# Nanobody edits against a Chloroflexota response regulator

The target is a response regulator transcription factor from Chloroflexota, possibly a single domain of it.

Target sequence: MTHLRIMLVDDHEVVRLGLKSLLERHAGFEVVAEAAAAVEAVQKADEYRPDIILMDIRLAGGNGIEATEAITTRLPDTKIVMLTSYAEDELLFSAIRAGAVGYVLKQIGSTELIRAIEAASKGEATLDPSLTQRVFNEVRRSIQNEEKAAFTDLTPQEMQVLALIAEGKTNREIAEALFLSEGTVRNYVSSVLSKLGVSNRAEAAAYAVQHHLKDYL

Starting nanobody, numbered sequentially along the chain: QVQLVESGGGLVQAGGSLRLSCAASGRTFSLKAMGWFRQAPGKEREFVAAIRLSGGSTYYADSVKGRFTISRDNAKNTVYLQMNSLKPEDTAVYYCAASLLSAGVETKVVYSYWGQGTQVTVSS

The predicted pose of the binder on its target:
């Protein structure tokens, strides 16, 4: 029988008492620690090494997401399920980025909470159904933003130089196309290589194709 | 995945000064505080100084107040420890550390990332 060691993090004692009472009626669950603040949560997670943490997203001072990131960084086997009284898109996405594996509303029924904990223990993502489409939409937006970030450090002129590198143009050909000297083009090429973190023109060309440079021109 | 690299340690006579540097690299966006701890032989690692990266609040152990100054260079993701009026009891390995929490900066448990350390030796 799987035994799950659970830690409760919420700055309201009445909430923790209610959760503890509910969870300890379930065979296989044990509440091993409680915390009321982010620093205490990190300390007790390190000491008790729970399997599951139920984390209030809005701890005093707003540090539930910070605590989540610190704990998941140090204890990757600990699964964190966020609890909240309401859902805001920014808090939801911040919690997911911090490493939470579940996100549930505090008004969720006891059966649904138990199922969320069991799913989290298996490494399965657990979202309140009302939140699933919002996460899907954000994943798509995040992918689009990463693609745009691929060239963020380049100036518009550097983007044009990179485009011509990707077409296989020589520095002389680039100079002619952009009405620049070959010396100026060499400087731009050097800057582009440095900013992209690549060693040569072939790598720069591959980078431009891999990250869909044409979509940014 | 943050890497911290210390520099600036060395041998100095009592009363002298040293400046330690700590350069942070990698995914530094999440860092909320950086600080310095030290460990003398046979002793536990102890807090020296910390700075919050938002707002710049500084914190010092009582044993170094007035002698040590922590500062930062946001453009370089670098934190410095200026150590003045050094005493033999300041001899230790000095470790840079970085925290993902904005609270508890004097407590080593909240620091997720650590450097390899740099030796500071203060001779009589």
């Amino acid at each position: 029988m799987t035994h799950l060691r659970i830690m409760l993090v919420d700055d309201h004692e009445v909430v923790r008492l209610g959760l503890k009472s509910l969870l300890e009626r379930h065979a296989g669950f044990e509440v091993v620690a409680e915390a009321a603040a982010a620093v205490e949560a990190v300390q007790k997670a390190d000491e008790y090494r729970p399997d599951i943490i139920l984390m209030d997203i809005r701890l005093a001072g707003g540090n539930g997401i910070e605590a989540t990131e610190a704990i998941t960084t140090r204890l990757p086997d600990t699964k964190i399920v966020m609890l909240t009284s309401y859902a805001e898109d920014e808090l939801l996405f911040s919690a997911i980025r911090a490493g939470a594996v579940g996100y549930v509303l505090k008004q969720i029924g006891s059966t649904e909470l138990i199922r969320a904990i069991e799913a989290a223990s298996k490494g399965e993502a657990t979202l309140d159904p009302s939140l699933t489409q919002r996460v899907f939409n954000e994943v798509r937006r995040s992918i689009q933003n990463e693609e745009k970030a691929a060239f963020t450090d380049l100036t518009p002129q550097e983007m044009q130089v990179l485009a011509l590198i990707a077409e296989g143009k020589t520095n002389r050909e680039i100079a002619e196309a952009l009405f620049l000297s070959e010396g100026t083009v060499r400087n731009y090429v050097s800057s582009v290589l440095s900013k992209l973190g690549v060693s040569n023109r072939a790598e720069a060309a591959a980078y431009a194709v891999q990250h869909h440079l044409k979509d940014y021109l | 995945q943050v890497q911290l690299v210390e520099s600036g340690g060395g041998l100095v006579q009592a009363g002298g000064s040293l400046r330690l540097s700590c350069a942070a690299s990698g995914r530094t966006f999440s860092l909320k505080a950086m600080g310095w701890f030290r460990q003398a032989p046979g002793k536990e690692r102890e807090f020296v100084a910390a700075i919050r990266l938002s707002g710049g609040s500084t914190y010092y152990a009582d044993s170094v107040k007035g002698r040590f100054t922590i500062s930062r260079d946001n453009a370089k993701n670098t934190v410095y420890l200026q150590m003045n009026s050094l005493k033999p009891e300041d001899t230790a390995v000095y470790y840079c550390a970085a925290s993902l929490l904005s609270a508890g900066v004097e407590t080593k448990v909240v620091y997720s990332y650590w450097g390899q350390g740099t030796q500071v030796t203060v001779s009589s």

All structures here are predicted, and each effect comes from comparing computed interfaces, not from measurement.

## Leu101 to Trp, Ser102 to His

Owing to Leu101 to Trp and Ser102 to His, the predicted complex weakens greatly, and the starting design remains the reference. In the binder's CDR3, Leu101 packs against target Ala38, Val39, Val42 and Glu66, while Ser102 hydrogen-bonds to Glu66. The mutant has no reliable pose, perhaps because two rings crowd this patch.

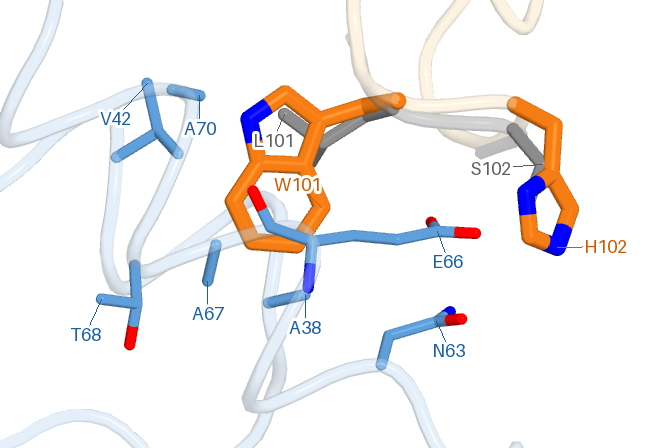
Leu101 to Trp and Ser102 to His overlaid on the reference pose near target Ala38, Val42 and Glu66, with old side chains gray, new ones orange and target residues blue. Dashes in these pictures mark polar contacts in a single prediction; the text counts only contacts that most of the models share.

## Leu100 to Phe, Thr107 to Lys

Versus the reference, Leu100 to Phe with Thr107 to Lys is predicted to bind better, and becomes the new reference. Phe100 keeps leucine's contacts with target Glu69, Ala70 and Thr73, possibly covering that helix face more fully. Lys107 only grazes target Val39 and Gln43. Binder Ser102 loses its hydrogen bonds and Ser112 leaves target Arg74, so contacts alone do not explain the gain.

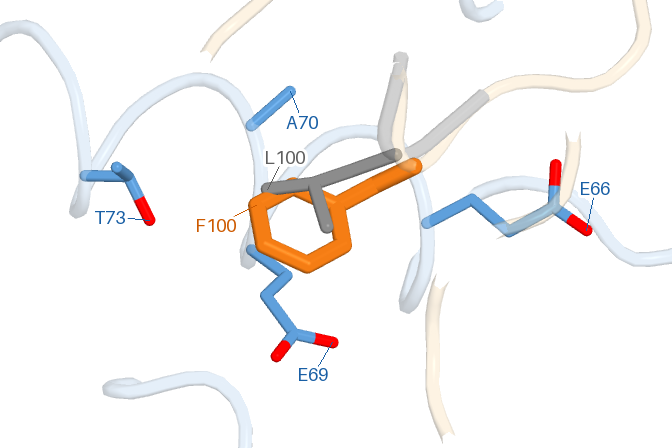
Leu100 to Phe beside target Glu69, Ala70 and Thr73.

## Lys32 to Thr, Leu101 to Phe, Ser102 to Asn

These three edits seem to hurt badly in the prediction and are dropped. No dependable pose emerges. Threonine removes the CDR1 positive charge lying against target Glu66, and phenylalanine may fit leucine's site poorly. Ser102 has little contact left to lose.

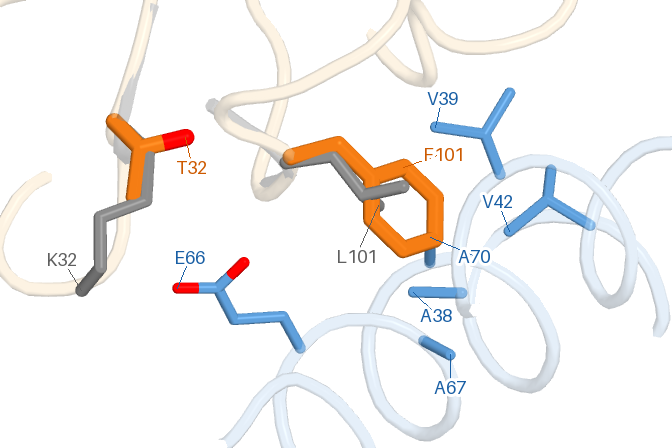
Leu101 to Phe and Lys32 to Thr overlaid on the reference pose near target Val39, Val42 and Glu66.

## Ser30 to Arg, Ala103 to Glu

Owing to Ser30 to Arg and Ala103 to Glu, the modelled complex strengthens, and both carry forward. In CDR1, serine's hydrogen bond to target Glu69 gives way to arginine's packing and salt bridge. Binder Lys32 also gains a salt bridge to Glu66, though Val109 loses its backbone hydrogen bond to target Arg74. Position 103 only brushes target Val39 either way, so charge pairing is the likelier explanation.

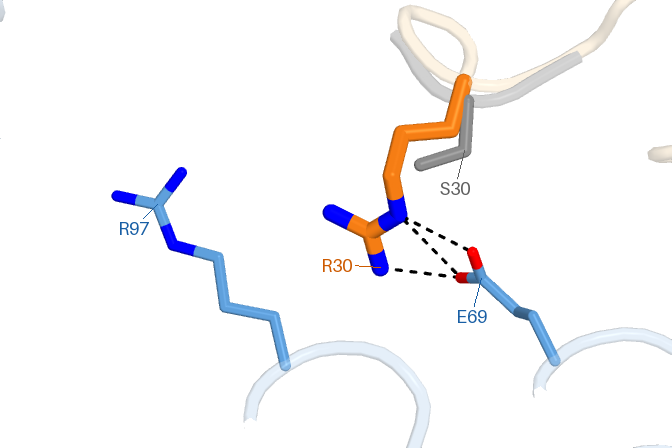
Ser30 to Arg beside target Glu69 and Arg97.

## Arg30 to Leu, Phe100 to Pro, Leu101 to Phe

Versus the reference, this mutant is expected to bind far worse, and is discarded. Its placement is uncertain. Leu30 cannot form the salt bridge to target Glu69, proline replaces a packing ring while constraining the CDR3 backbone, and Phe101 adds bulk. Any of these could be responsible.

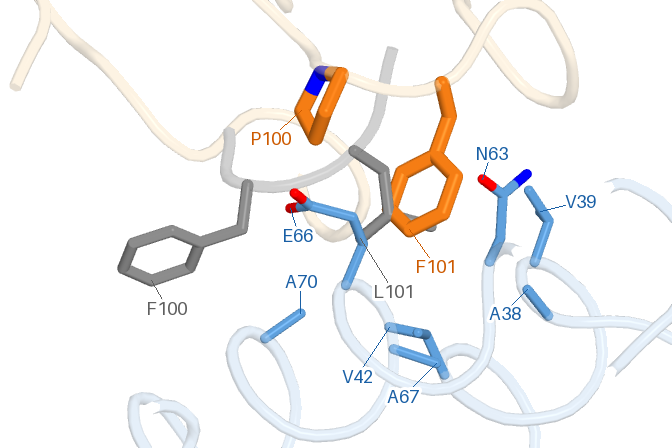
Leu101 to Phe and Phe100 to Pro near target Val42, Glu66 and Ala70.

## Phe100 to Met, Tyr113 to Arg

Phe100 to Met with Tyr113 to Arg seems to hurt predicted binding severely, so the reference stands. Met100 packs on target Glu66 and Glu69, giving up Ala70 and Thr73. At the end of CDR3, Arg113 trades tyrosine's packing on Thr73 for a hydrogen bond to it and a salt bridge to Glu69, while binder Arg30 stops packing on Glu69. The polar gains apparently cannot replace the lost packing.

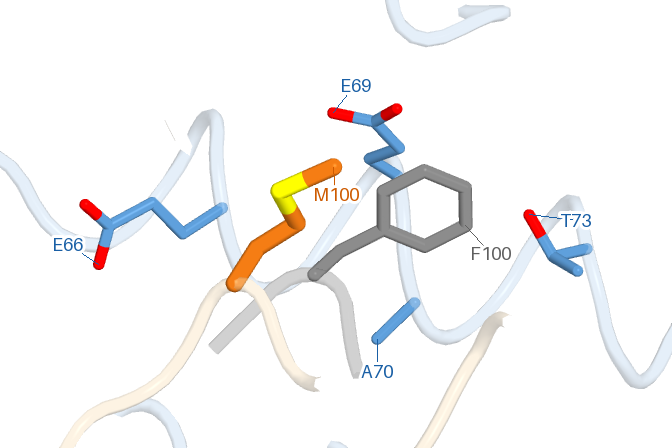
Phe100 to Met beside target Glu66, Glu69, Ala70 and Thr73.

## Arg30 to Asn, Val110 to Phe

Owing to Arg30 to Asn and Val110 to Phe, the computed complex weakens sharply, and neither is kept. The binder finds no convincing pose. Asparagine lacks the charge to pair with target Glu69. CDR3 Val110 only skims target Val39 and Val42, but there may be no room for a ring.

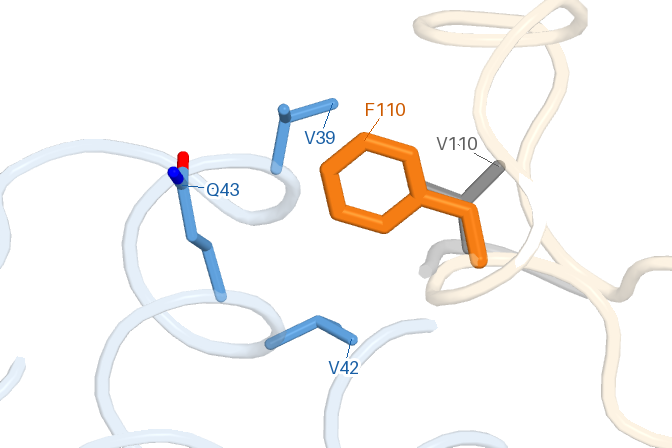
Val110 to Phe beside target Val39, Val42 and Gln43.

## Leu101 to His, Tyr113 to Phe

Versus the reference, Leu101 to His with Tyr113 to Phe is predicted to bind much worse, and is set aside without a reliable pose. Phe113 retains a ring that could pack on target Thr73. Suspicion therefore falls more on polar His101, facing the nonpolar target Ala38, Val39 and Val42.

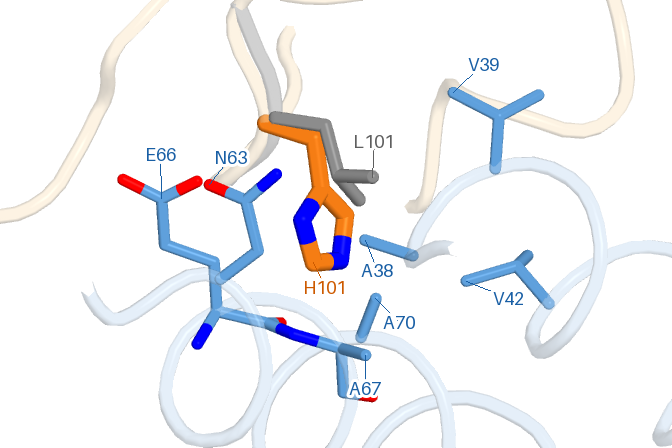
Leu101 to His overlaid on the reference pose near target Ala38, Val39 and Val42.

## Arg27 to Ala, Lys107 to Ser

Arg27 to Ala with Lys107 to Ser seems to hurt in the model and is not retained. CDR1 position 27 has no stable target contact either way. Ser107 still grazes target Gln43 but no longer Val39, and binder Val109 regains its backbone bond to Arg74. These small shifts leave the decline unexplained, though losing two positive charges near an acidic surface might matter.

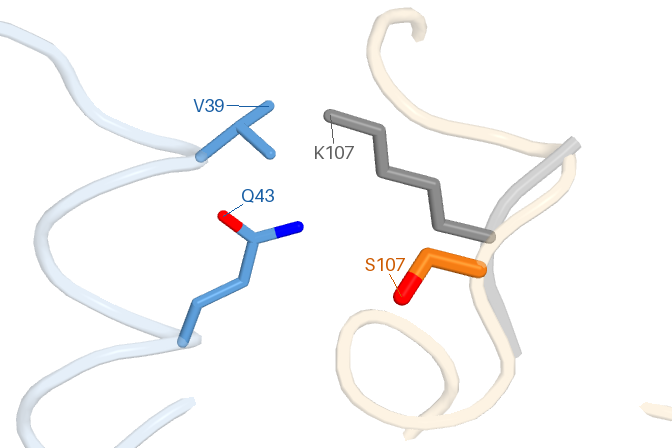
Lys107 to Ser beside target Val39 and Gln43.

## Arg30 to Tyr, Lys107 to Leu

Owing to Arg30 to Tyr and Lys107 to Leu, the predicted complex weakens, leaving the reference unchanged. Tyr30 packs on and hydrogen-bonds to target Arg97 instead of pairing with Glu69. Leu107 stays as peripheral as lysine, which suggests that the lost salt bridge is the main cost.

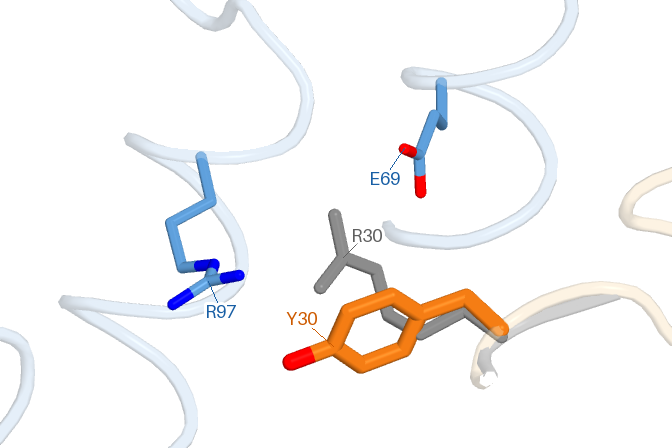
Arg30 to Tyr near target Glu69 and Arg97, with the old binder overlaid on the new pose.

## Phe100 to Leu, Leu101 to Arg, Gly104 to Leu

Versus the reference, this mutant is expected to bind far worse, and is dropped. It cannot be placed with confidence. Leu100 is accommodated in the starting design, so the other edits are likelier causes. Arg101 brings charge to the nonpolar patch, and Leu104 adds bulk to a flexible CDR3 position beside target Val39.

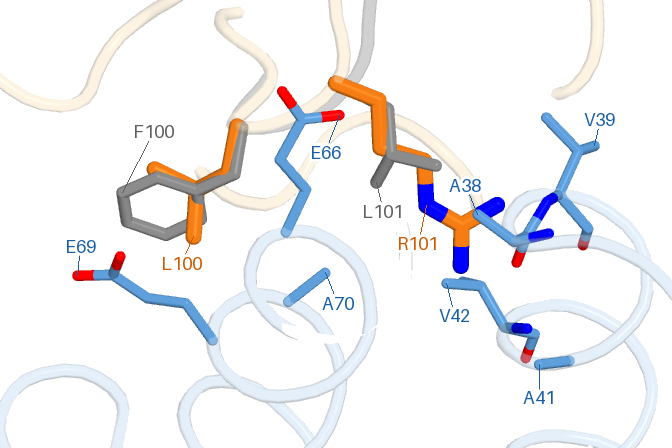
Leu101 to Arg and Phe100 to Leu overlaid on the reference pose near target Val39, Val42 and Ala70.

## Lys32 to Arg, Phe100 to Lys, Val109 to Arg

These three edits seem to hurt greatly in the prediction, and none is kept. The pose is unresolved. Arg32 preserves the charge facing target Glu66, but Lys100 removes a packing ring. Arg109 replaces a compact CDR3 valine resting on target Gln43 and Asp46, and could be repelled by nearby Arg74.

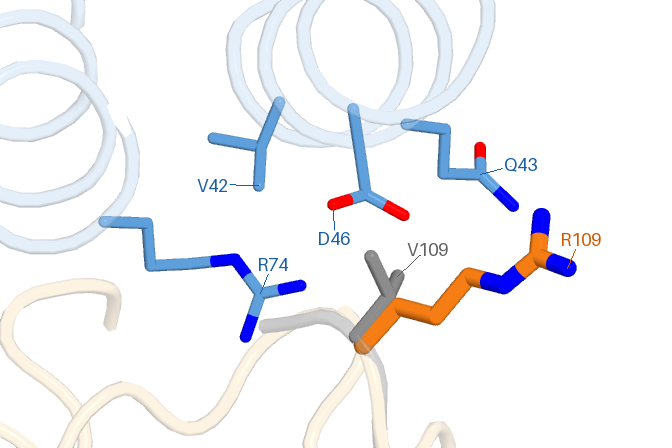
Val109 to Arg overlaid on the reference pose near target Gln43, Asp46 and Arg74.

## Phe100 to Ser, Tyr113 to Arg

Owing to Phe100 to Ser and Tyr113 to Arg, the modelled complex weakens greatly, and the reference holds. Ser100 hardly reaches target Glu66 and Glu69, while Arg113 again forms a salt bridge to Glu69. The binder shifts: its Lys107 and Val109 gain packing on target Gln43 and Val42, but Arg30 stops packing on Glu69 and Leu101 leaves Val42. Both Arg113 mutants also lose Phe100, so the causes cannot be separated.

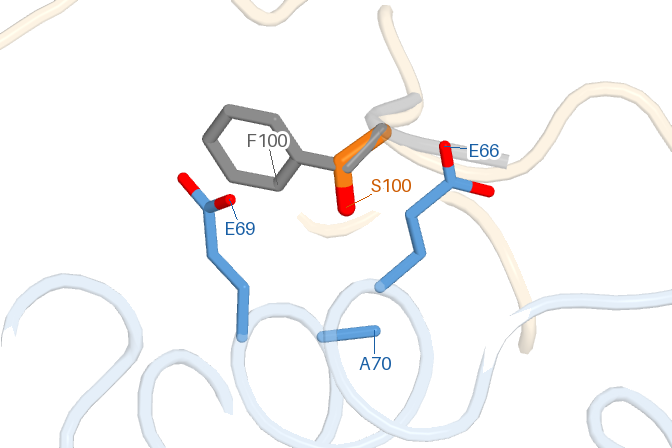
Phe100 to Ser near target Glu66, Glu69 and Ala70, with the old binder overlaid on the new pose.

## Phe100 to Tyr, Val109 to Tyr

Versus the reference, Phe100 to Tyr with Val109 to Tyr is predicted to bind worse, and is not adopted. Tyr100 adds a hydrogen bond to target Glu69 but loses Thr73. Tyr109 packs on target Val42 and Gln43, leaves Asp46, and makes a backbone hydrogen bond to Arg74. The added bonds may not offset the altered packing.

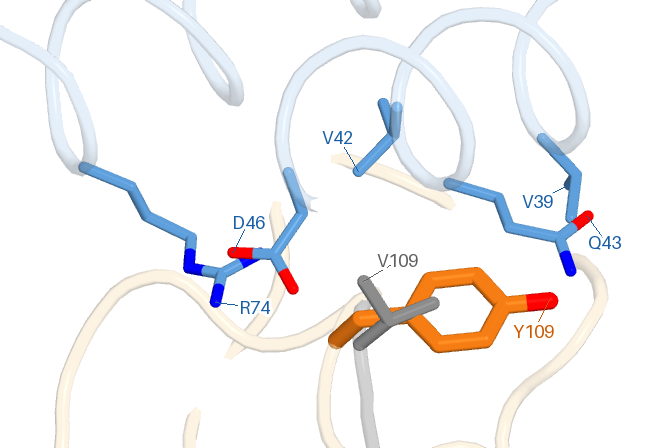
Val109 to Tyr beside target Val42, Gln43, Asp46 and Arg74.

## Arg30 to Leu, Ser112 to Val, Tyr113 to Leu

These three edits seem to hurt predicted binding badly and are discarded. No trustworthy pose remains. Leu30 removes the charge paired with target Glu69, while the other edits replace two CDR3 residues that pack on target Thr73. Their individual effects are unclear.

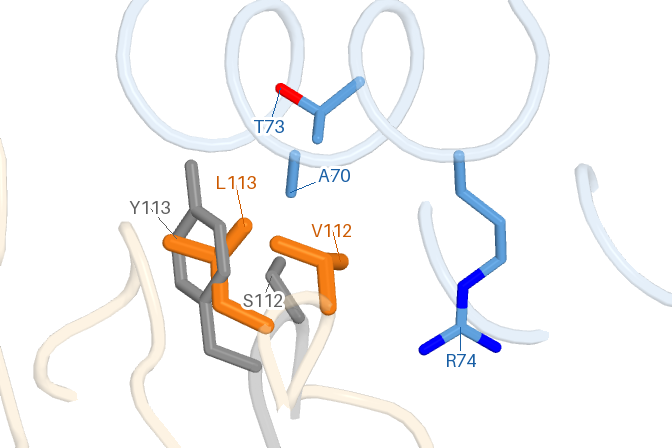
Ser112 to Val and Tyr113 to Leu beside target Ala70, Thr73 and Arg74.

## Phe29 to Ser, Lys108 to Pro, Ser112 to Val

Owing to these three edits, the computed complex strengthens, and this mutant becomes the reference. Val112 extends serine's packing on target Thr73 to Ala70 and Arg74, although binder Phe100 loses Ala70. Pro108 newly brushes Arg74 and may stiffen CDR3, while position 29 stays without steady contact. Valine's added nonpolar surface plausibly helps here, with Arg30 and Tyr113 intact, but its effect is not isolated.

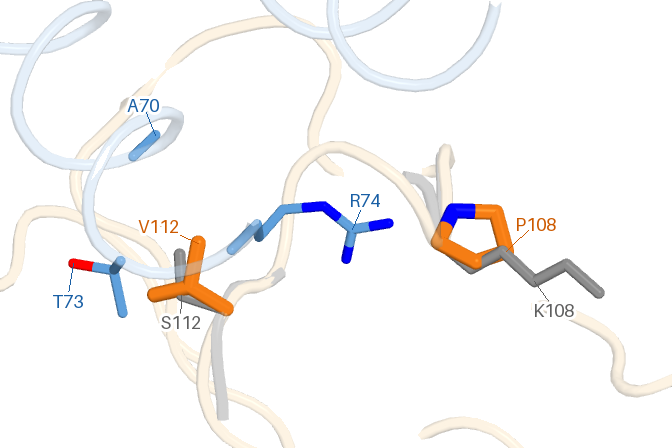
Ser112 to Val and Lys108 to Pro beside target Ala70, Thr73 and Arg74.

## Leu101 to Phe, Tyr111 to Leu, Tyr113 to Met

Versus the reference, this mutant is predicted to bind far worse, and is dropped. Its pose is unreliable, as with every Phe101 mutant. Met113 removes the ring on target Thr73. Tyr111 bonds to target Arg74 through its backbone, which leucine could also do, though losing the ring might reshape CDR3.

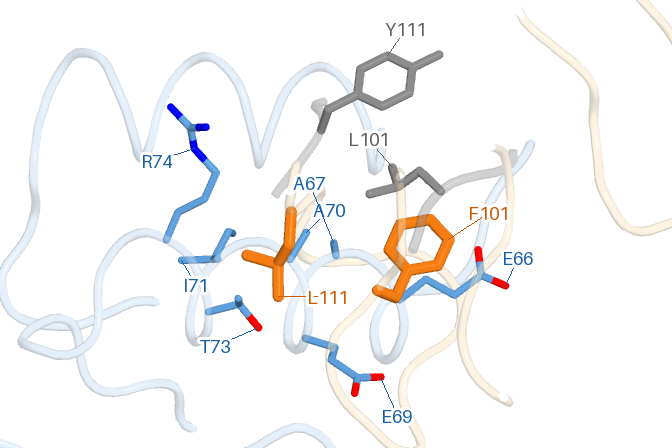
Leu101 to Phe and Tyr111 to Leu overlaid on the reference pose near target Glu66, Ala70 and Arg74.

## The resulting design

The best design carries Phe29 to Ser, Ser30 to Arg, Leu100 to Phe, Ala103 to Glu, Thr107 to Lys, Lys108 to Pro and Ser112 to Val. It is predicted to bind far better than the start, with moderate confidence in the interface.

Its sequence: QVQLVESGGGLVQAGGSLRLSCAASGRTSRLKAMGWFRQAPGKEREFVAAIRLSGGSTYYADSVKGRFTISRDNAKNTVYLQMNSLKPEDTAVYYCAASFLSEGVEKPVVYVYWGQGTQVTVSS

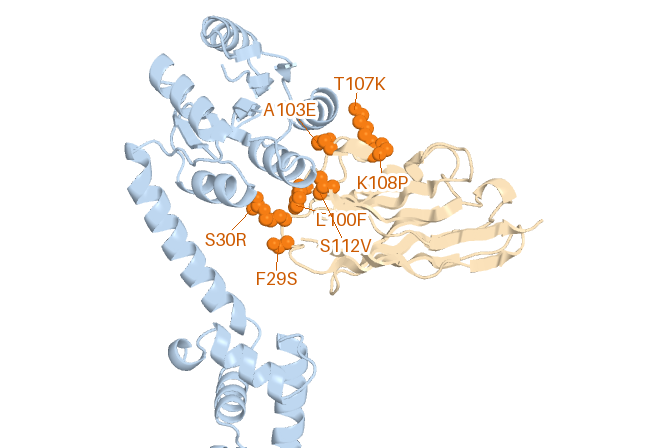
The whole final complex, with the target pale blue, the binder pale orange and side chains that differ from the start as orange spheres.

## What the target wants

The predictions favor positive CDR1 side chains against the target's acidic helix face: Arg30 with Glu69, despite the like charge of nearby target Arg97, and Lys32 with Glu66.

In CDR3 they favor mostly nonpolar packing. Leu101 fits target Ala38, Val39, Val42 and Glu66, and Phe100 lies on Glu69. Compact Val109 rests on Gln43 and Asp46, Val112 covers Ala70, Thr73 and Arg74, and Tyr113 packs on Thr73. The backbone of Tyr111 bonds to Arg74.

They disfavor rings or charge at binder position 101, neutral residues at 30, replacing Phe100 or Tyr113, and bulky residues at 109. Extra polar bonds do not appear to repay lost packing. Every mutant combines edits, so these preferences for single positions remain inferences.